# Mutating a nanobody against ureidoglycolate hydrolase

The target is a bacterial ureidoglycolate hydrolase.

Target sequence: MNEQGNQSLTPISSDSPWLERCGTLLRPQNDPAVFGPADADLYFDADGRPRFYVMRIRRRPSVLKAMTRHHRVSQCLGSADAKPWWLAMAPSTESGCPPPASSIALIKFQPGEAIKLHPGTWHAGPFVREQSALFFNLELRTTNEDDHNSLALEHLLHLHLI

Starting nanobody, numbered sequentially along the chain: DVQLQESGGGSVQAGGSLTLSCTASGLISRILYTGWYRQAPGKERELIATIFSDGRIKYKDSVQGRFIITRDNTGDNTKSTVTLQMNRLKPEDTAVYYCNTVLETRPRGTWGQGTRVTVSS

This is the structural model for those sequences.
Amino acid sequence: MNEQGNQSLTPISSDSPWLERCGTLLRPQNDPAVFGPADADLYFDADGRPRFYVMRIRRRPSVLKAMTRHHRVSQCLGSADAKPWWLAMAPSTESGCPPPASSIALIKFQPGEAIKLHPGTWHAGPFVREQSALFFNLELRTTNEDDHNSLALEHLLHLHLI
Amino acid sequence: DVQLQESGGGSVQAGGSLTLSCTASGLISRILYTGWYRQAPGKERELIATIFSDGRIKYKDSVQGRFIITRDNTGDNTKSTVTLQMNRLKPEDTAVYYCNTVLETRPRGTWGQGTRVTVSS
């Protein structure tokens, strides 16, 4: 096996307690459940105006070339298709360098699960096996204008969407 | 990284008790949590108890009140032993139990080799 073949990620379950380093997992609750520990606390920068929209994702090569983070919002993502989906994540770093490869996890989310990302969490995706998929996306109106921090990884990581 | 040594397990009659231990050595100061998983025949591996470095403890509902997870670190912080005390055991608790220790910087963590627990009626 060549050296690139050894640089790959297999999924970690969304049940992993490690996920709390990156965000808050959201699972279906019975209506009319009250606010409680299963809910996410949301952060929005004081001057930020929320943006909530349905994002269409096309299938793309299952490789990780770069990661992105946002500091002014706790972005939320959830599948609108009720299908499994994958997101690469790593805890926030202080440097202008991308996260170390050893800190990057590929998380498999079950249908109906969503994630609230902590501000500063590195992420890439969502990734899907279908030709296209729909996601609810909560962020700020200006996230893609003034809070879109992307860095290339030193080495490509191949993603196993299993 | 950490190295893990599991011990305990065995066979017991329903209503009995067993204790599992998982001793971590190495970079124990960087441990984020230790979790106990189990896998019954024909079923998926499931997380049943977690103890975090900050002292928080979480249990799956099916073991809440019967299982007790605790942690004891040596005074020189070279070893961390996590213990799962399993009380009022039921045949449904029969499984291979796995310890998983995860560092703050490494999401995959280290897995124990697995310890068989058999509960007979």

Every structure and change in binding described here is a computational prediction, not a measurement.

1. What does Y33K do to a CDR1 tyrosine that rests against the target's Pro17 and Trp18 and hydrogen-bonds to its Ser16? The mutation is predicted to be severely damaging, so the starting design remains the reference, the best design so far. The variant has no reliable binding pose. Lysine probably cannot replace the flat face of the ring, and it brings a charge to a largely nonpolar patch.

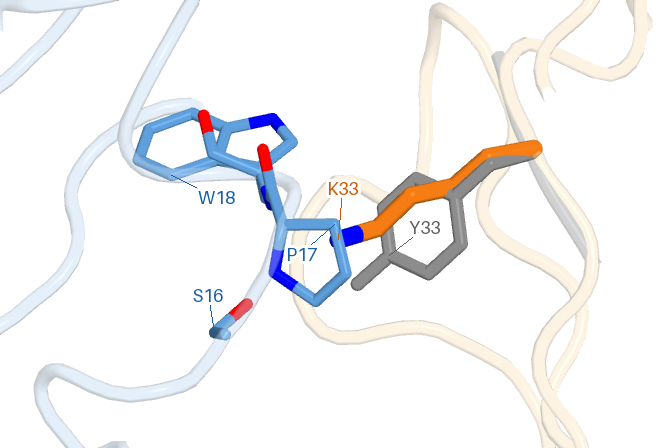
Y33K laid onto the earlier design's pose, with the old side chain in gray, the new one in orange and target residues Ser16, Pro17 and Trp18 in blue. Here and below, any dashes link polar atoms that lie close in one sampled model; only those that persist from model to model count as bonds in the text.

2. Next door, the binder's Leu32 lies against the target's Trp18 and Arg21, so how does L32Q fare? It too is predicted to be highly damaging and is dropped. The nanobody can no longer be placed with confidence. Glutamine is close to leucine in size, which suggests that its polar amide is what suits this surface poorly.

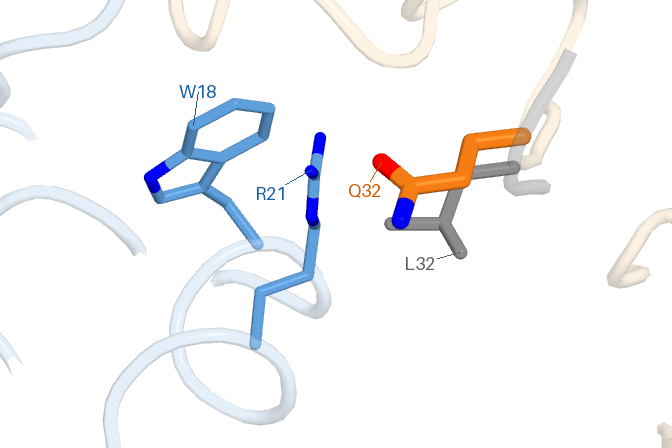
L32Q beside target residues Trp18 and Arg21.

3. What follows from R108K in CDR3, where the arginine hydrogen-bonds to the target's Thr10, including its backbone? This mutation is predicted to be advantageous, and the variant becomes the reference. Lys108 keeps the positive charge but makes no lasting contact with the target. Hydrogen bonds are lost with nothing evident in their place, so the contacts do not explain the gain.

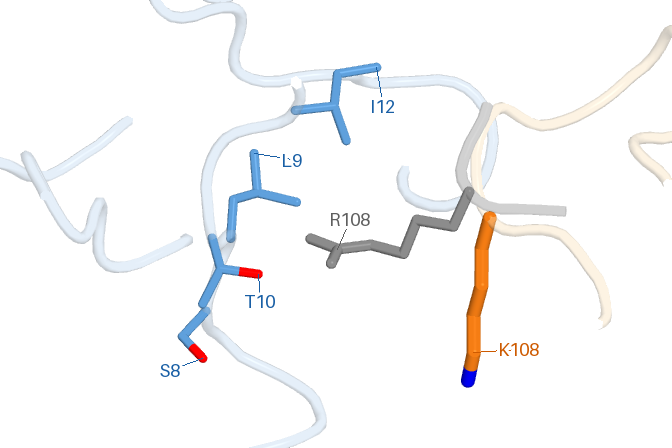
R108K with target residues Ser8, Leu9, Thr10 and Ile12.

4. In CDR2, Phe52 covers Pro17 and Glu20 on a target helix, so what is the effect of F52T? The prediction is that it is very damaging, and the reference keeps Phe52. No dependable pose emerges. A short, branched threonine likely covers too little of the helix surface that the ring spans.

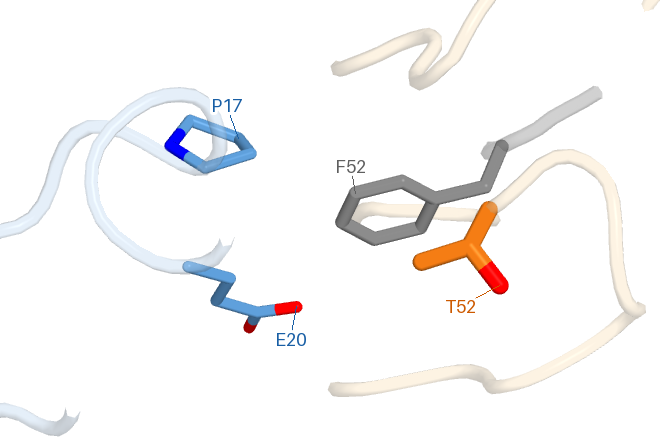
F52T next to target residues Pro17 and Glu20.

5. How does E104L+P107W turn out in CDR3, where the backbone of Glu104 hydrogen-bonds to the target's Arg21, and Pro107 nestles against the target's Trp18, Ser103 and Ala105? Together the mutations are predicted to be strongly damaging, and neither is kept. The position of the nanobody becomes uncertain. Tryptophan may be too bulky for the proline's niche, although this trial cannot separate the two mutations.

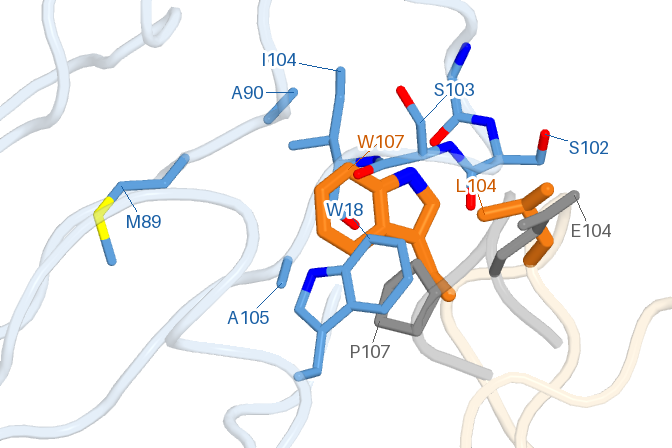
E104L+P107W laid onto the earlier design's pose, with target residues including Trp18, Ser102, Ser103 and Ala105.

6. What about E104A alone, at the residue whose backbone bonds to the target's Arg21? It is predicted to be tolerated, with about the same result as the reference, which stays in place. Ala104 makes the same hydrogen bond. Because that bond uses the main chain, it plausibly has no need of the glutamate side chain.

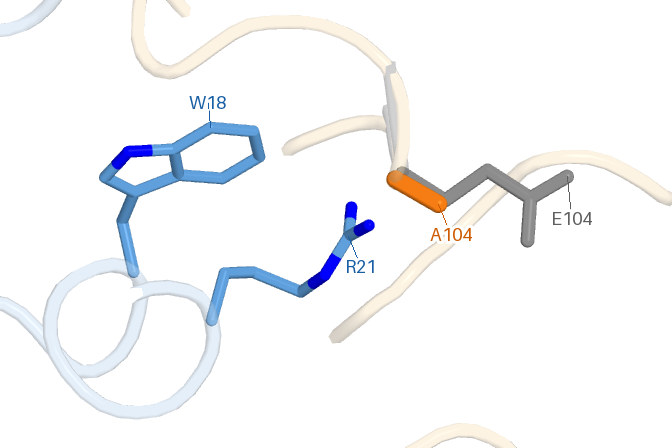
E104A near target residues Trp18 and Arg21.

7. Back in CDR1, what does L32F do where the leucine meets the target's Trp18 and Arg21? The change is predicted to be advantageous and joins R108K in the reference. Phe32 touches the same partners. An aromatic ring probably offers a broader nonpolar face to the tryptophan and arginine, a reading that also fits the poor result with polar glutamine.

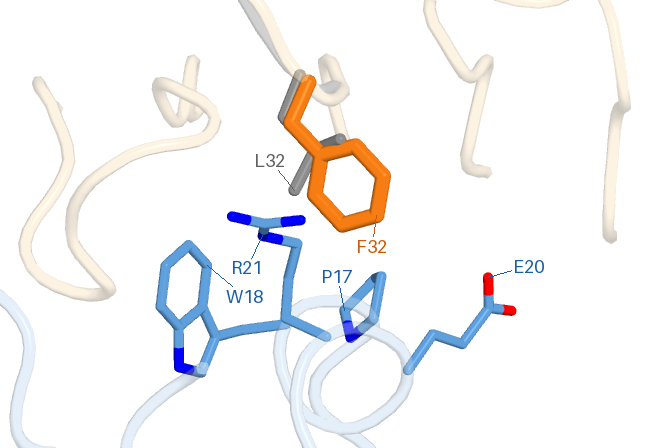
L32F among target residues Pro17, Trp18, Glu20 and Arg21.

8. What happens when F52D puts an aspartate where the binder's ring contacts the target's Pro17 and Glu20? A severely damaging effect is predicted, and the mutation is discarded. The variant finds no convincing pose. As with threonine, the ring is gone, and a negative charge near the target's Glu20 may add repulsion.

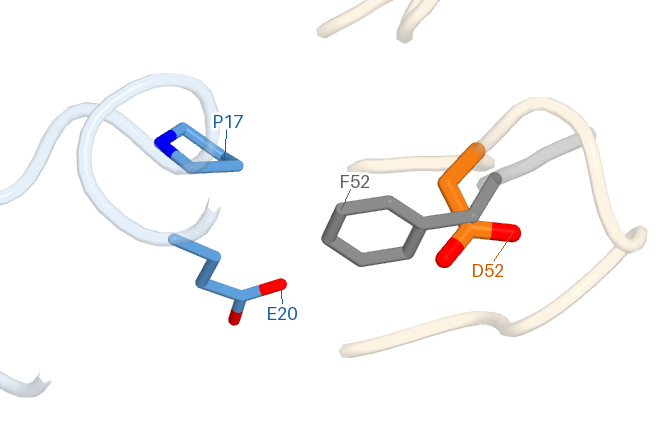
F52D alongside target residues Pro17 and Glu20.

9. Leu103 in CDR3 only grazes the target's Trp18, so what comes of L103S? It is predicted to be highly damaging, and Leu103 stays. Ser103 makes the same marginal contact. Elsewhere, the binder's Tyr33 regains a hydrogen bond to the target's Ser16, while its Lys108 bonds to the target's Thr10 and touches Ile12 nearby. These contacts do not account for the loss. One possibility is that a large side chain here supports the shape of CDR3.

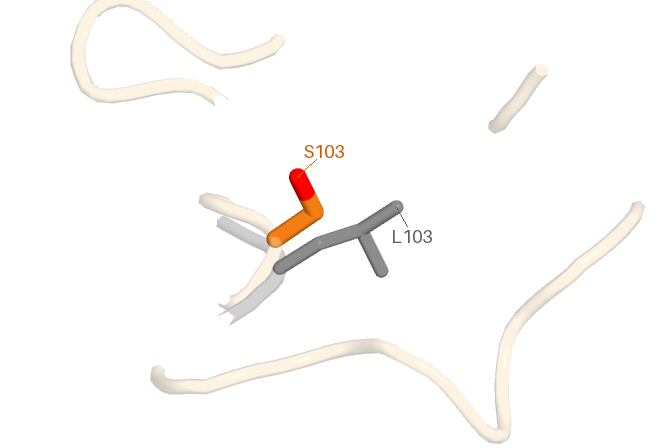
L103S, with no target residue close enough to be drawn.

10. How does the longer acid of F52E compare with the phenylalanine lying on the target's Pro17 and Glu20? This substitution is predicted to be very damaging as well, leaving the reference unchanged. Again there is no trustworthy pose. Since neutral threonine and both acids all fare badly, loss of the broad nonpolar ring is the likeliest common cause.

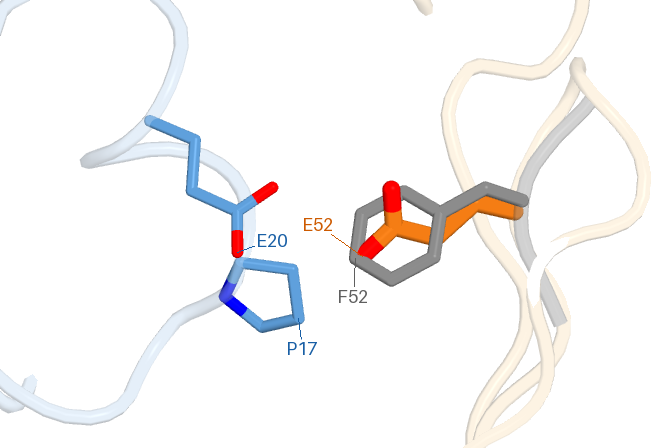
F52E with target residues Pro17 and Glu20.

11. What if L103Y enlarges the binder's leucine that just brushes the target's Trp18? Tyrosine is predicted to be tolerated, making no clear difference, and is not adopted. Tyr103 hardly reaches the target either. Taken with serine, this suggests that the position needs bulk, perhaps for packing within the nanobody itself.

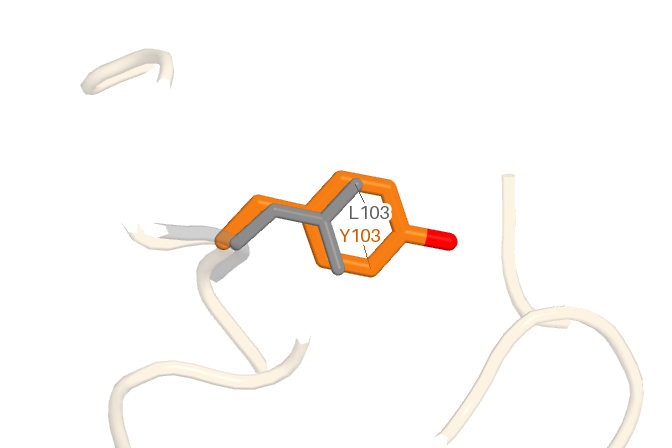
L103Y, with no target residue near enough to show.

12. What does E104D+R106T do in CDR3, where the backbone of Glu104 bonds to the target's Arg21 and Arg106 leans on the target's Ser102? The pair is predicted to be advantageous, and both mutations enter the reference. Asp104 keeps the backbone bond, Thr106 hydrogen-bonds to the backbone of the target's Ser102, and the binder's Val102 regains contact with the target's Trp18. The shorter side chains may let the loop sit more snugly, but neither mutation can be credited alone.

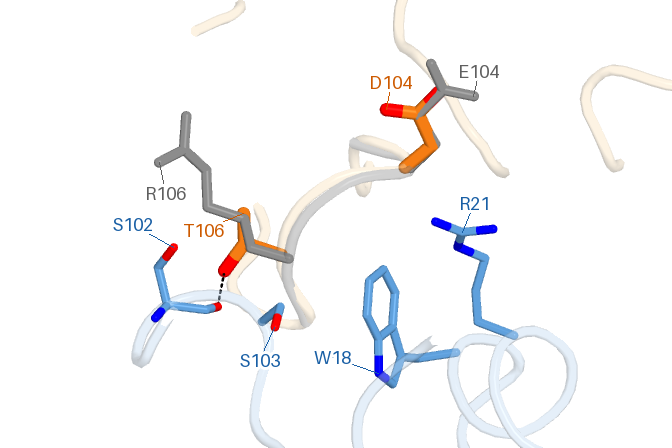
E104D+R106T with target residues Trp18, Arg21, Ser102 and Ser103.

13. With the binder's Tyr33 resting on the target's Pro17 and Trp18, how does the nonpolar replacement Y33L do? It is predicted to be strongly damaging and is set aside. Leu33 reaches Pro17 but not Trp18. The binder's Thr106 also loses its bond to the target's Ser102, although Lys108 picks up the target's Thr10 and Ile12. Together with lysine, this suggests that position 33 needs the reach and flat shape of an aromatic ring.

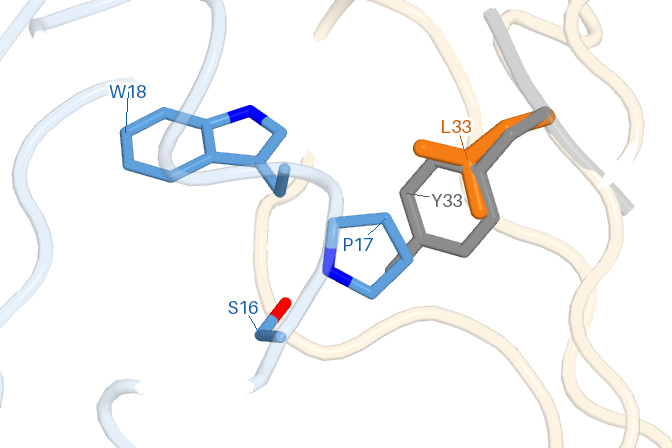
Y33L beside target residues Ser16, Pro17 and Trp18.

14. What is the effect of I28V, at a CDR1 isoleucine with no persistent target contact? The mutation is predicted to be tolerated, essentially neutral, and the reference retains Ile28. Val28 makes no persistent contact either. Trimming one carbon from a branched side chain away from the interface presumably disturbs little.

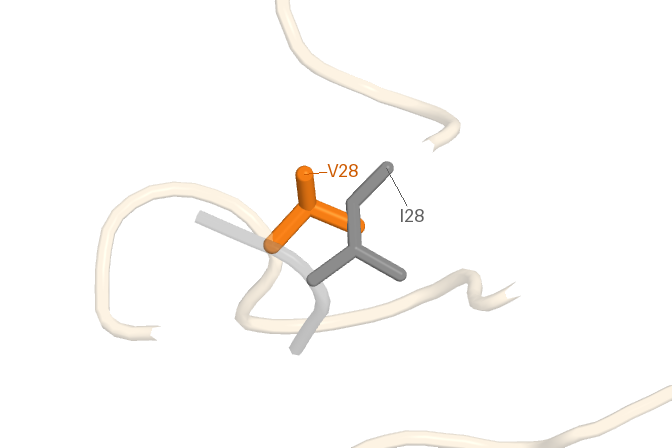
I28V, with no target residue within drawing distance.

15. How does F32E+P107Q fare, given that the binder's Phe32 contacts the target's Trp18 and Arg21, and Pro107 contacts the target's Trp18, Ser103 and Ala105? The combination is predicted to be severely damaging and is not carried forward. No binding arrangement can be assigned with confidence. Both mutations put polar groups where nonpolar ones flank Trp18, which is a likely cause, though their separate shares are unknown.

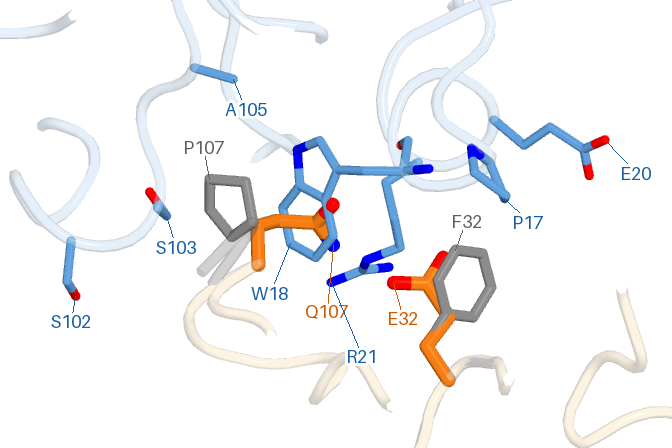
F32E+P107Q laid onto the earlier design's pose, with target residues including Trp18, Arg21, Ser103 and Ala105.

16. What does P107A do by itself to the proline tucked against the target's Trp18, Ser103 and Ala105? Alanine is predicted to be damaging, though less so than the double mutations involving this position, and Pro107 stays. Ala107 keeps Trp18 and Ala105, loses Ser103 and forms a backbone-to-backbone hydrogen bond with the target's Ser102. The binder's Tyr33 also bonds to the target's Ser16. These additions apparently do not make up for the fit and rigidity of proline.

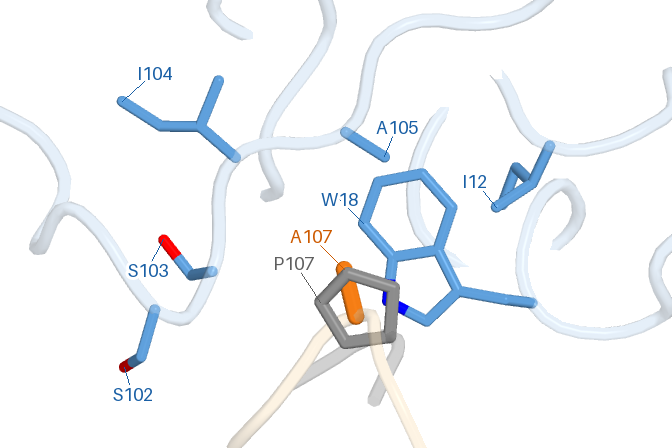
P107A with target residues including Trp18, Ser102, Ser103 and Ala105.

17. What results from F52T+T106S, where the binder's Phe52 covers the target's Pro17 and Glu20, and Thr106 bonds to the backbone of the target's Ser102? A highly damaging effect is predicted, so the reference stands. Ser106 keeps that bond and also lies against Ser102, while Thr52 touches only Pro17. The binder's Lys58 loses a salt bridge to the target's Glu20, and its Leu47 shifts from the target's Pro17 to Ser13. In CDR1, Phe32 gains contact with the target's Pro17 and Tyr33 a bond to its Ser16. F52T is the likelier culprit, since it is very damaging alone in trial 4.

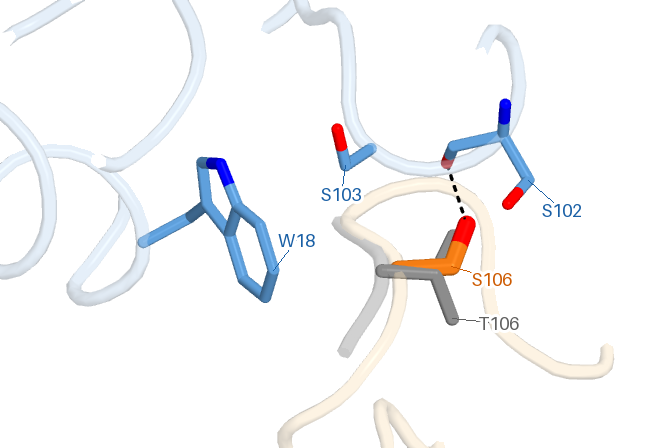
T106S with target residues Trp18, Ser102 and Ser103.

The best design overall comes from trial 12 and carries L32F+E104D+R106T+R108K. Relative to the start, this set is predicted to be strongly advantageous, and the interface is modelled with confidence.

Final sequence: DVQLQESGGGSVQAGGSLTLSCTASGLISRIFYTGWYRQAPGKERELIATIFSDGRIKYKDSVQGRFIITRDNTGDNTKSTVTLQMNRLKPEDTAVYYCNTVLDTTPKGTWGQGTRVTVSS

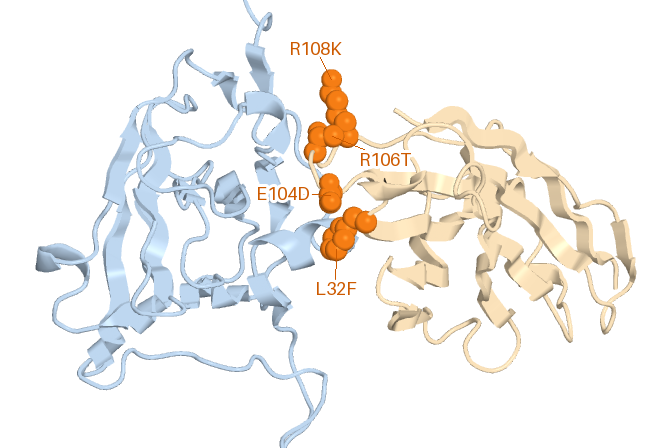
The whole final complex, with the target in pale blue, the binder in pale orange and the side chains that differ from the start as orange spheres.

The predictions favor a binder that covers the target's helical Pro17, Trp18, Glu20 and Arg21 with aromatic rings. The binder's Phe32 lies on Trp18 and Arg21, its Tyr33 on Pro17 and Trp18, and its Phe52 on Pro17 and Glu20. Around them, the binder's Leu47 and Thr50 meet the target's Pro17, Val102 meets the target's Trp18, and Arg56 and Lys58 form salt bridges with the target's Glu20, although no trial mutates these supporting residues.

In CDR3, the predictions favor proline at 107 and a bulky residue such as leucine or tyrosine at 103. Position 104 bonds through its backbone and accepts a small side chain. Asp104 and Thr106 are favored as a pair, and lysine is preferred to arginine at 108 for reasons that remain unclear.

The changes to avoid are polar or charged replacements for the three aromatic residues, leucine at 33, serine at 103 and loss of the proline at 107. Extra hydrogen bonds to the target's Thr10 or Ser16 are a poor guide, since they appear in several damaging variants. Predicted binding seems to depend more on close, nonpolar coverage of the target's Pro17 and Trp18.